Client: The target is a carboxypeptidase regulatory-like domain-containing protein from Chitinophagales.

Target sequence: MKRNLIPFALIVFLFSSMSACENGPGEGGTSTIKGKIFIQNYNGSGNLVSEYYAPEERVYIIYGDADFYGNDTRTSYDGTYEFQYLRKGSYTVFAYSDCDTCASGTEAIKAMTEITDNHSTVELPDIILKR

Starting nanobody: EVQLVESGGGLVQAGESLRLSCAASGSISKFHIMGWYRQPPGKQREGVAAILSDGDTFYAESVKGRFAISKANAKNTVYLQMNSLRPEDTAVYYCKVDISSDEYWGQGTQVTVSS

Co-folded model of the target and the binder:
Amino acid sequence: MKRNLIPFALIVFLFSSMSACENGPGEGGTSTIKGKIFIQNYNGSGNLVSEYYAPEERVYIIYGDADFYGNDTRTSYDGTYEFQYLRKGSYTVFAYSDCDTCASGTEAIKAMTEITDNHSTVELPDIILKR
Amino acid sequence: EVQLVESGGGLVQAGESLRLSCAASGSISKFHIMGWYRQPPGKQREGVAAILSDGDTFYAESVKGRFAISKANAKNTVYLQMNSLRPEDTAVYYCKVDISSDEYWGQGTQVTVSS
């Protein structure tokens, strides 16, 4: 380690201490948001042909009022998604559903929540996606 | 199976503009999110701009007000207009498209901004 440096080691500790002064939503906390993705598949006639908690579905999270989503994850075998290590604050979780009336053919389904406690788990209602 | 081809990268001076294009082959009729990511030298890949299927846009704070993402549905193409370029914008820029459960990446285009 160069100089083994009180400047660099101290800078790292000082930056870590200054980072510990972070407040608001984002990574670096001790709480979790979780939930499940439930998919309903329709045929061309508009009839429901299958439905299930879906593995491997992409889910996105926005930290507070950030202008870019902060992370994404995929659902596990039972349709559960988790975003771990979160600070207190507001969050938006979203995933995509088919939308026959939308120009793109899809739309974001959003769920908003707030983490108010450290070391907590917030479970969102099922996000229901049409396919 | 979607293939993405980026173009429009190059070497420019600080303060100049570039427009990146990402042409998609294959079906993107039901894309969820399209966007641009960049990897600066020696750093992790980071998000730059994204456009959702509903038209909502996201921008990294470092590019907000200088960069603009848009799409041309008739051409299956997403664009990144990059104005007021800075040396710290130097990176390989990647196009990404999320469709259903899948994500597709382009091979990247180099943008270099000299001071």

Consultant: All structures and binding effects here come from computation rather than measurement.

Client: Numbering each chain sequentially, what do the nanobody mutations K30L in CDR1 and S53L in CDR2 do?

Consultant: They are predicted to weaken binding, so the starting design remains the incumbent. Binder K30 forms a salt bridge with target D98, and binder S53 hydrogen-bonds to target S104 and T106. Leucine side chains can form neither kind of bond, which may explain the loss, but the variant has no reliable pose.

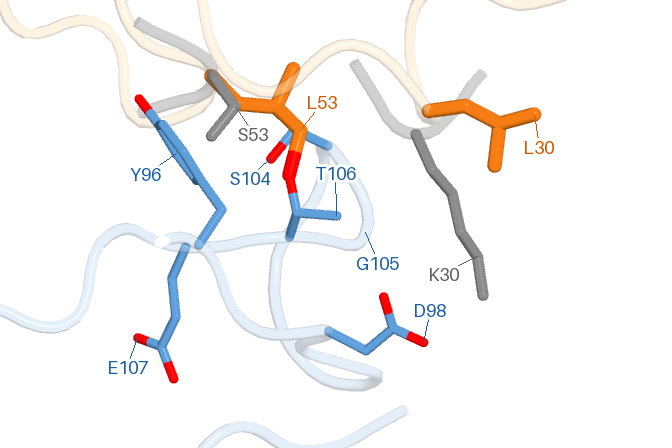
Binder K30L and S53L near target D98, S104 and T106, with old side chains gray, new ones orange and target residues blue. In every panel, a dashed line is a polar contact in that particular model; the discussion ignores those that don't recur across predictions.

Client: What about H32N in CDR1, D56G in CDR2 and D98N in CDR3?

Consultant: This variant is predicted to strengthen binding and becomes the incumbent. Like the histidine, binder N32 rests against target Y96, but it trades a backbone hydrogen bond to that residue for a hydrogen bond to target T106. Binder N98 keeps the bond to target Y60 without the charge, while G56 gives up a salt bridge to target K110. The pose also shifts, and no single mutation can take the credit.

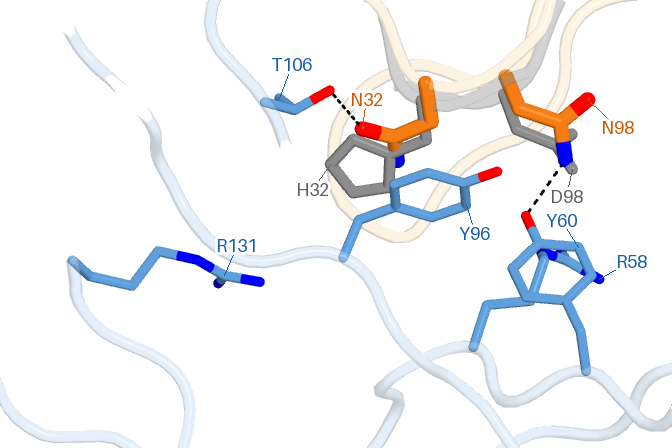
Binder H32N and D98N with target R58, Y60, Y96 and T106.

Client: And N32Y in CDR1, with N98D and E103I in CDR3?

Consultant: Predicted binding weakens greatly. The mutations replace the binder's partners for target T106, Y60 and R58, respectively. With no dependable pose, their separate effects are unclear.

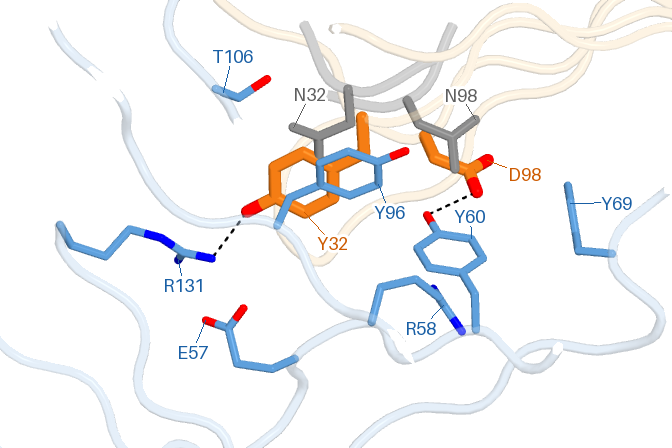
Binder N32Y and N98D among target R58, Y60, Y96 and T106.

Client: What does N32F do alone?

Consultant: It is predicted to weaken binding sharply. Phenylalanine adds bulk and lacks the amide of binder N32, which hydrogen-bonds to target T106. Either difference could matter, although the ring's placement is uncertain.

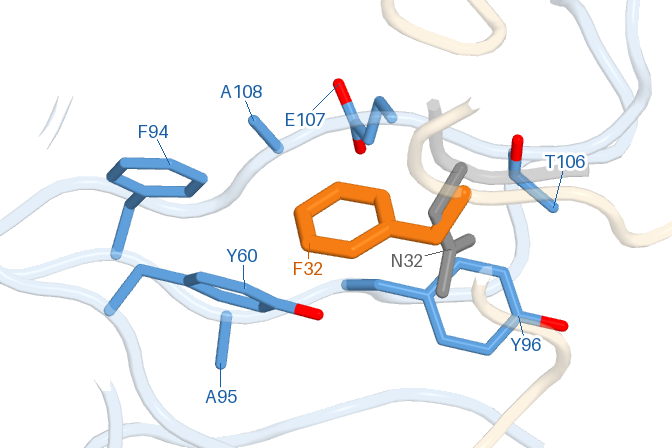
Binder N32F beside target Y60, Y96 and T106.

Client: How about F31N, A50L and S101K, one in each CDR?

Consultant: Together they are predicted to weaken binding severely, and the pose is unresolved. In the incumbent, F31 lies against target S104, A50 against target F68, and S101 against target E57. Leucine or lysine may crowd a site suited to a small residue, but neither is isolated here.

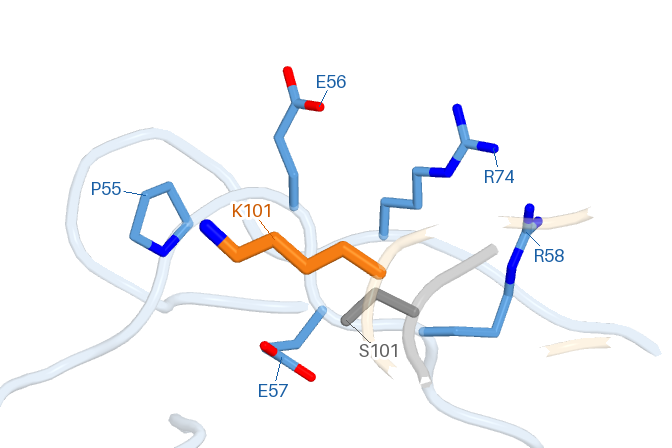
Binder S101K near target E56, E57, R58 and R74.

Client: What happens with N32T and I33V in CDR1, plus S53P in CDR2?

Consultant: Expect much weaker binding. In a shifted pose, binder T32 loses the hold on target Y96 and T106, and binder V33 meets target Y60 instead of Y69 and Y96. Binder P53 touches target Y96 and T106, but the backbone hydrogen bond to target S104 is gone, perhaps because proline has no amide hydrogen to donate.

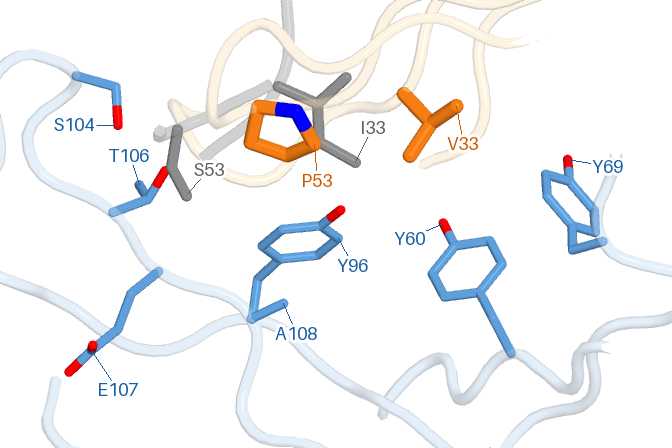
Binder S53P and I33V with target Y60, Y69, Y96, S104 and T106.

Client: And N32Y by itself?

Consultant: That is predicted to weaken binding greatly. No trustworthy pose emerges, but adding a hydroxyl to the ring apparently does not recover what asparagine provides at target Y96 and T106.

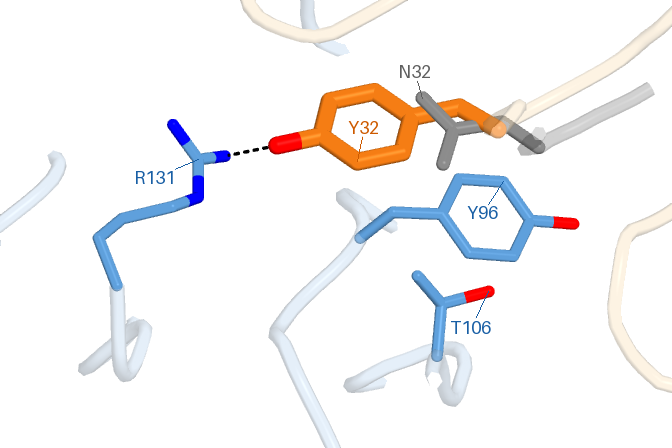
Binder N32Y beside target Y96, T106 and R131.

Client: What do A50V, S53R and F58H do in CDR2?

Consultant: They are predicted to weaken binding by a wide margin. Binder A50 and F58 both lean on target F68, and binder S53 sits against target Y96. A branched valine, a more polar ring and a long arginine could each disturb that fit, though the variant cannot be placed reliably.

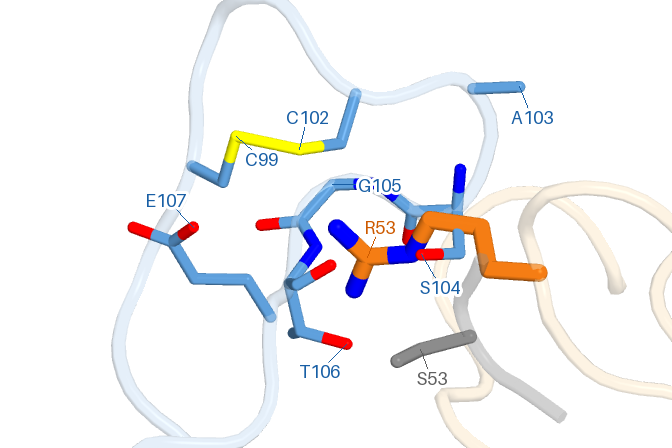
Binder S53R, laid onto the incumbent's pose, near target A103, S104, G105 and T106.

Client: How does K96S in CDR3 fare?

Consultant: Predicted binding is essentially unchanged, so the incumbent keeps K96. Serine loses the hydrogen bond to target Y69, and a salt bridge between binder D102 and target R74 also disappears. These contacts seem dispensable here.

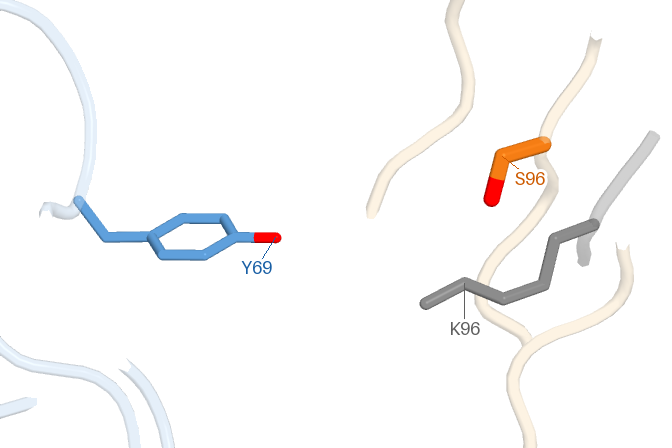
Binder K96S with target Y69.

Client: Suppose N32Y comes with S100G and E103G in CDR3?

Consultant: The prediction is for far weaker binding, with no settled pose. Binder S100 has no stable contact to lose, whereas binder E103 lies against target R58. The glycines may loosen the loop, but N32Y alone already causes a large loss.

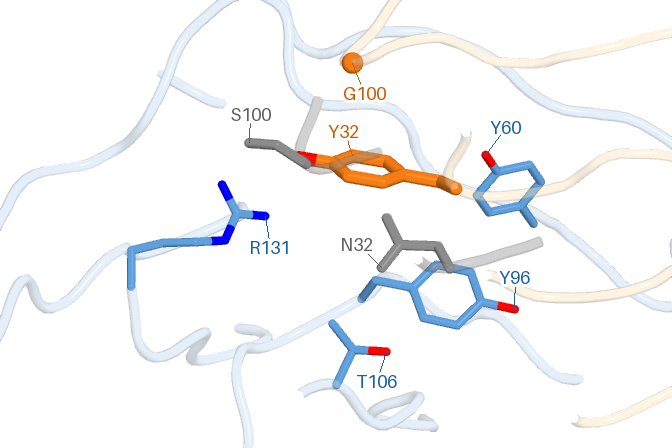
Binder N32Y and S100G with target Y60, Y96, T106 and R131.

Client: What about N32L, S53R and E103K, across the three CDRs?

Consultant: This combination is predicted to weaken binding heavily. Leucine cannot reproduce asparagine's hydrogen bond to target T106. Binder K103 might relieve repulsion from target D72, but would bring positive charge toward target R58. Without a credible pose, these explanations stay tentative.

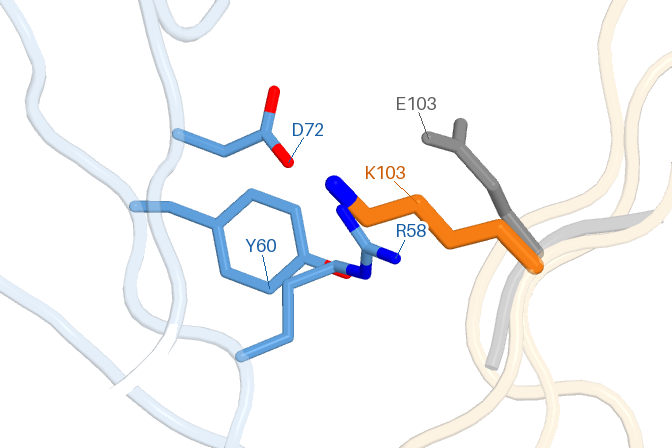
Binder E103K, laid onto the incumbent's pose, near target R58, Y60 and D72.

Client: And F31W in CDR1 with I99T in CDR3?

Consultant: The pair is predicted to strengthen binding, and both join the incumbent. Binder W31 loses phenylalanine's contacts with target S104 and T106, while binder T99 only grazes target R58 and Y60, where isoleucine has no lasting contact. As the pose shifts, binder S100 gains a backbone-to-backbone hydrogen bond with target R58, and binder S53 bonds to target T106 instead of S104. The benefit may be indirect, since the mutated residues' own contacts do not explain it.

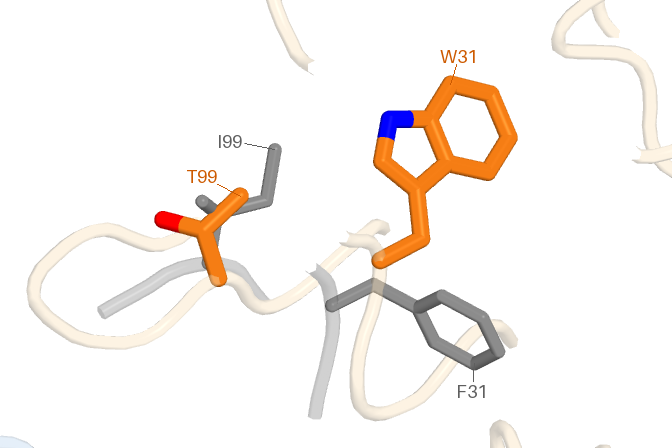
Binder F31W and I99T, with the old binder laid onto the new pose and no target residue close enough to draw.

Client: On that background, what do N32Y and N98D do?

Consultant: They are predicted to weaken binding greatly. The pose moves, and binder Y32 touches target Y96 and T106, hydrogen-bonding to target R131 instead of T106. Binder D98 keeps the bond to target Y60 and adds a salt bridge to target R58. These attractive-looking contacts do not account for the loss.

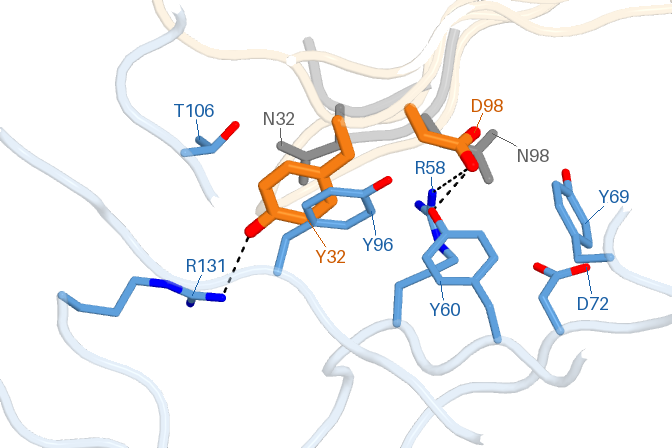
Binder N32Y and N98D with target R58, Y60, Y96, T106 and R131.

Client: What does S101T in CDR3 do?

Consultant: It is predicted to strengthen binding and is carried forward. Binder T101 preserves the backbone hydrogen bond to target R74 and now nestles against target E56 and E57. Its extra methyl group probably improves packing while the side chain stays small and polar.

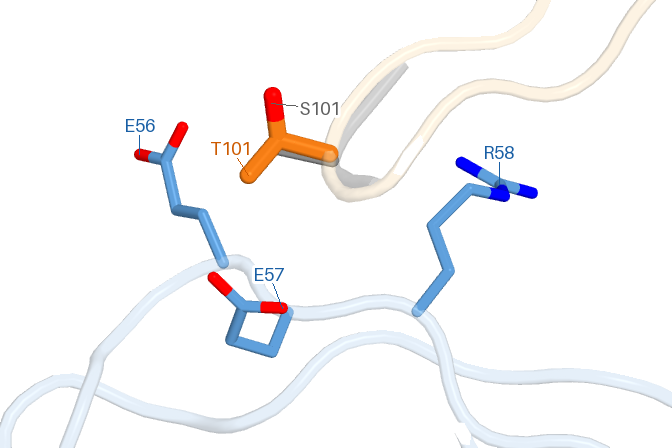
Binder S101T beside target E56, E57 and R58.

Client: And N32Y with T101 in place?

Consultant: Binding is predicted to weaken sharply. Tyrosine contacts target Y96 and T106 but loses the hydrogen bond to the latter. The pose shifts and binder T101 leaves target E56 and E57, suggesting that bulk in CDR1 can cost contacts in CDR3.

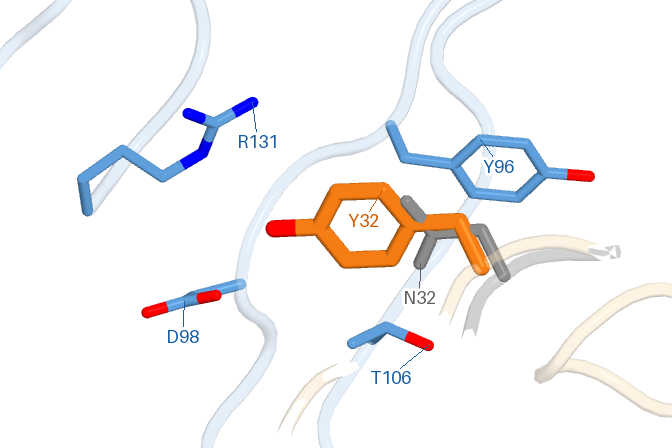
Binder N32Y near target Y96, D98, T106 and R131.

Client: What about N32Y with E103I?

Consultant: This variant is predicted to weaken binding severely and has no reliable pose. It removes the side chains that hydrogen-bond to target T106 and form a salt bridge with target R58. Since N32Y is so costly alone, the effect of E103I is unknown.

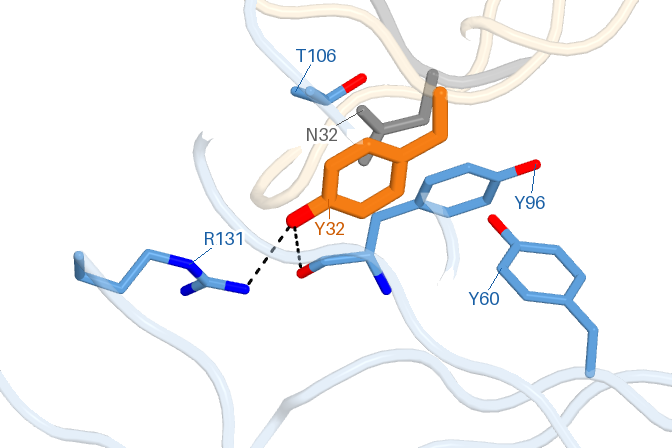
Binder N32Y with target Y60, Y96, T106 and R131.

Client: Which design is best overall?

Consultant: The incumbent carrying F31W, H32N, D56G, D98N, I99T and S101T, which is predicted to bind far more strongly than the start and has a confidently modelled interface.

Its sequence: EVQLVESGGGLVQAGESLRLSCAASGSISKWNIMGWYRQPPGKQREGVAAILSDGGTFYAESVKGRFAISKANAKNTVYLQMNSLRPEDTAVYYCKVNTSTDEYWGQGTQVTVSS

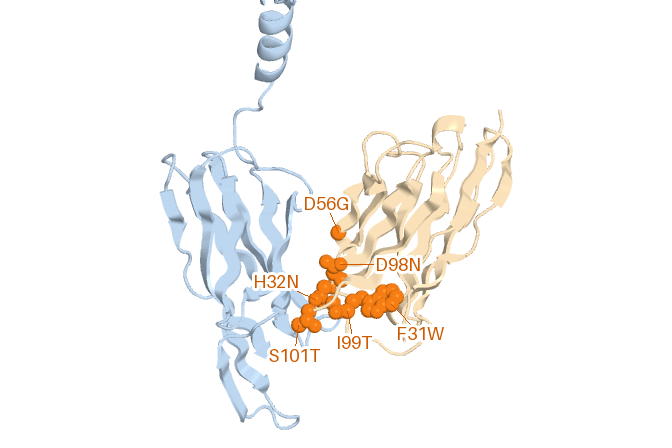
The whole final complex, with the target pale blue, the binder pale orange and side chains that differ from the start as orange spheres.

Client: So what does this target want from a binder?

Consultant: The predictions most clearly favor asparagine at binder position 32, against target Y96 and T106, and threonine at 101, against target E56 and E57. The target's aromatic patch takes hydrophobic partners: binder I33 on target Y60, Y69 and Y96, and binder A50 and F58 on target F68. Binder S53 and N98 supply hydrogen bonds, while binder K30, D102 and E103 pair with the opposite charges of target D98, R74 and R58. No variant isolates these supporting residues, and binder W31 and T99 are supported only as a pair.

Binder position 96 tolerates serine, but the predictions strongly disfavor phenylalanine or tyrosine at 32. Less certainly, because the evidence comes from combinations, they argue against threonine or leucine there, enlarging binder A50, or replacing binder S53 with leucine, proline or arginine.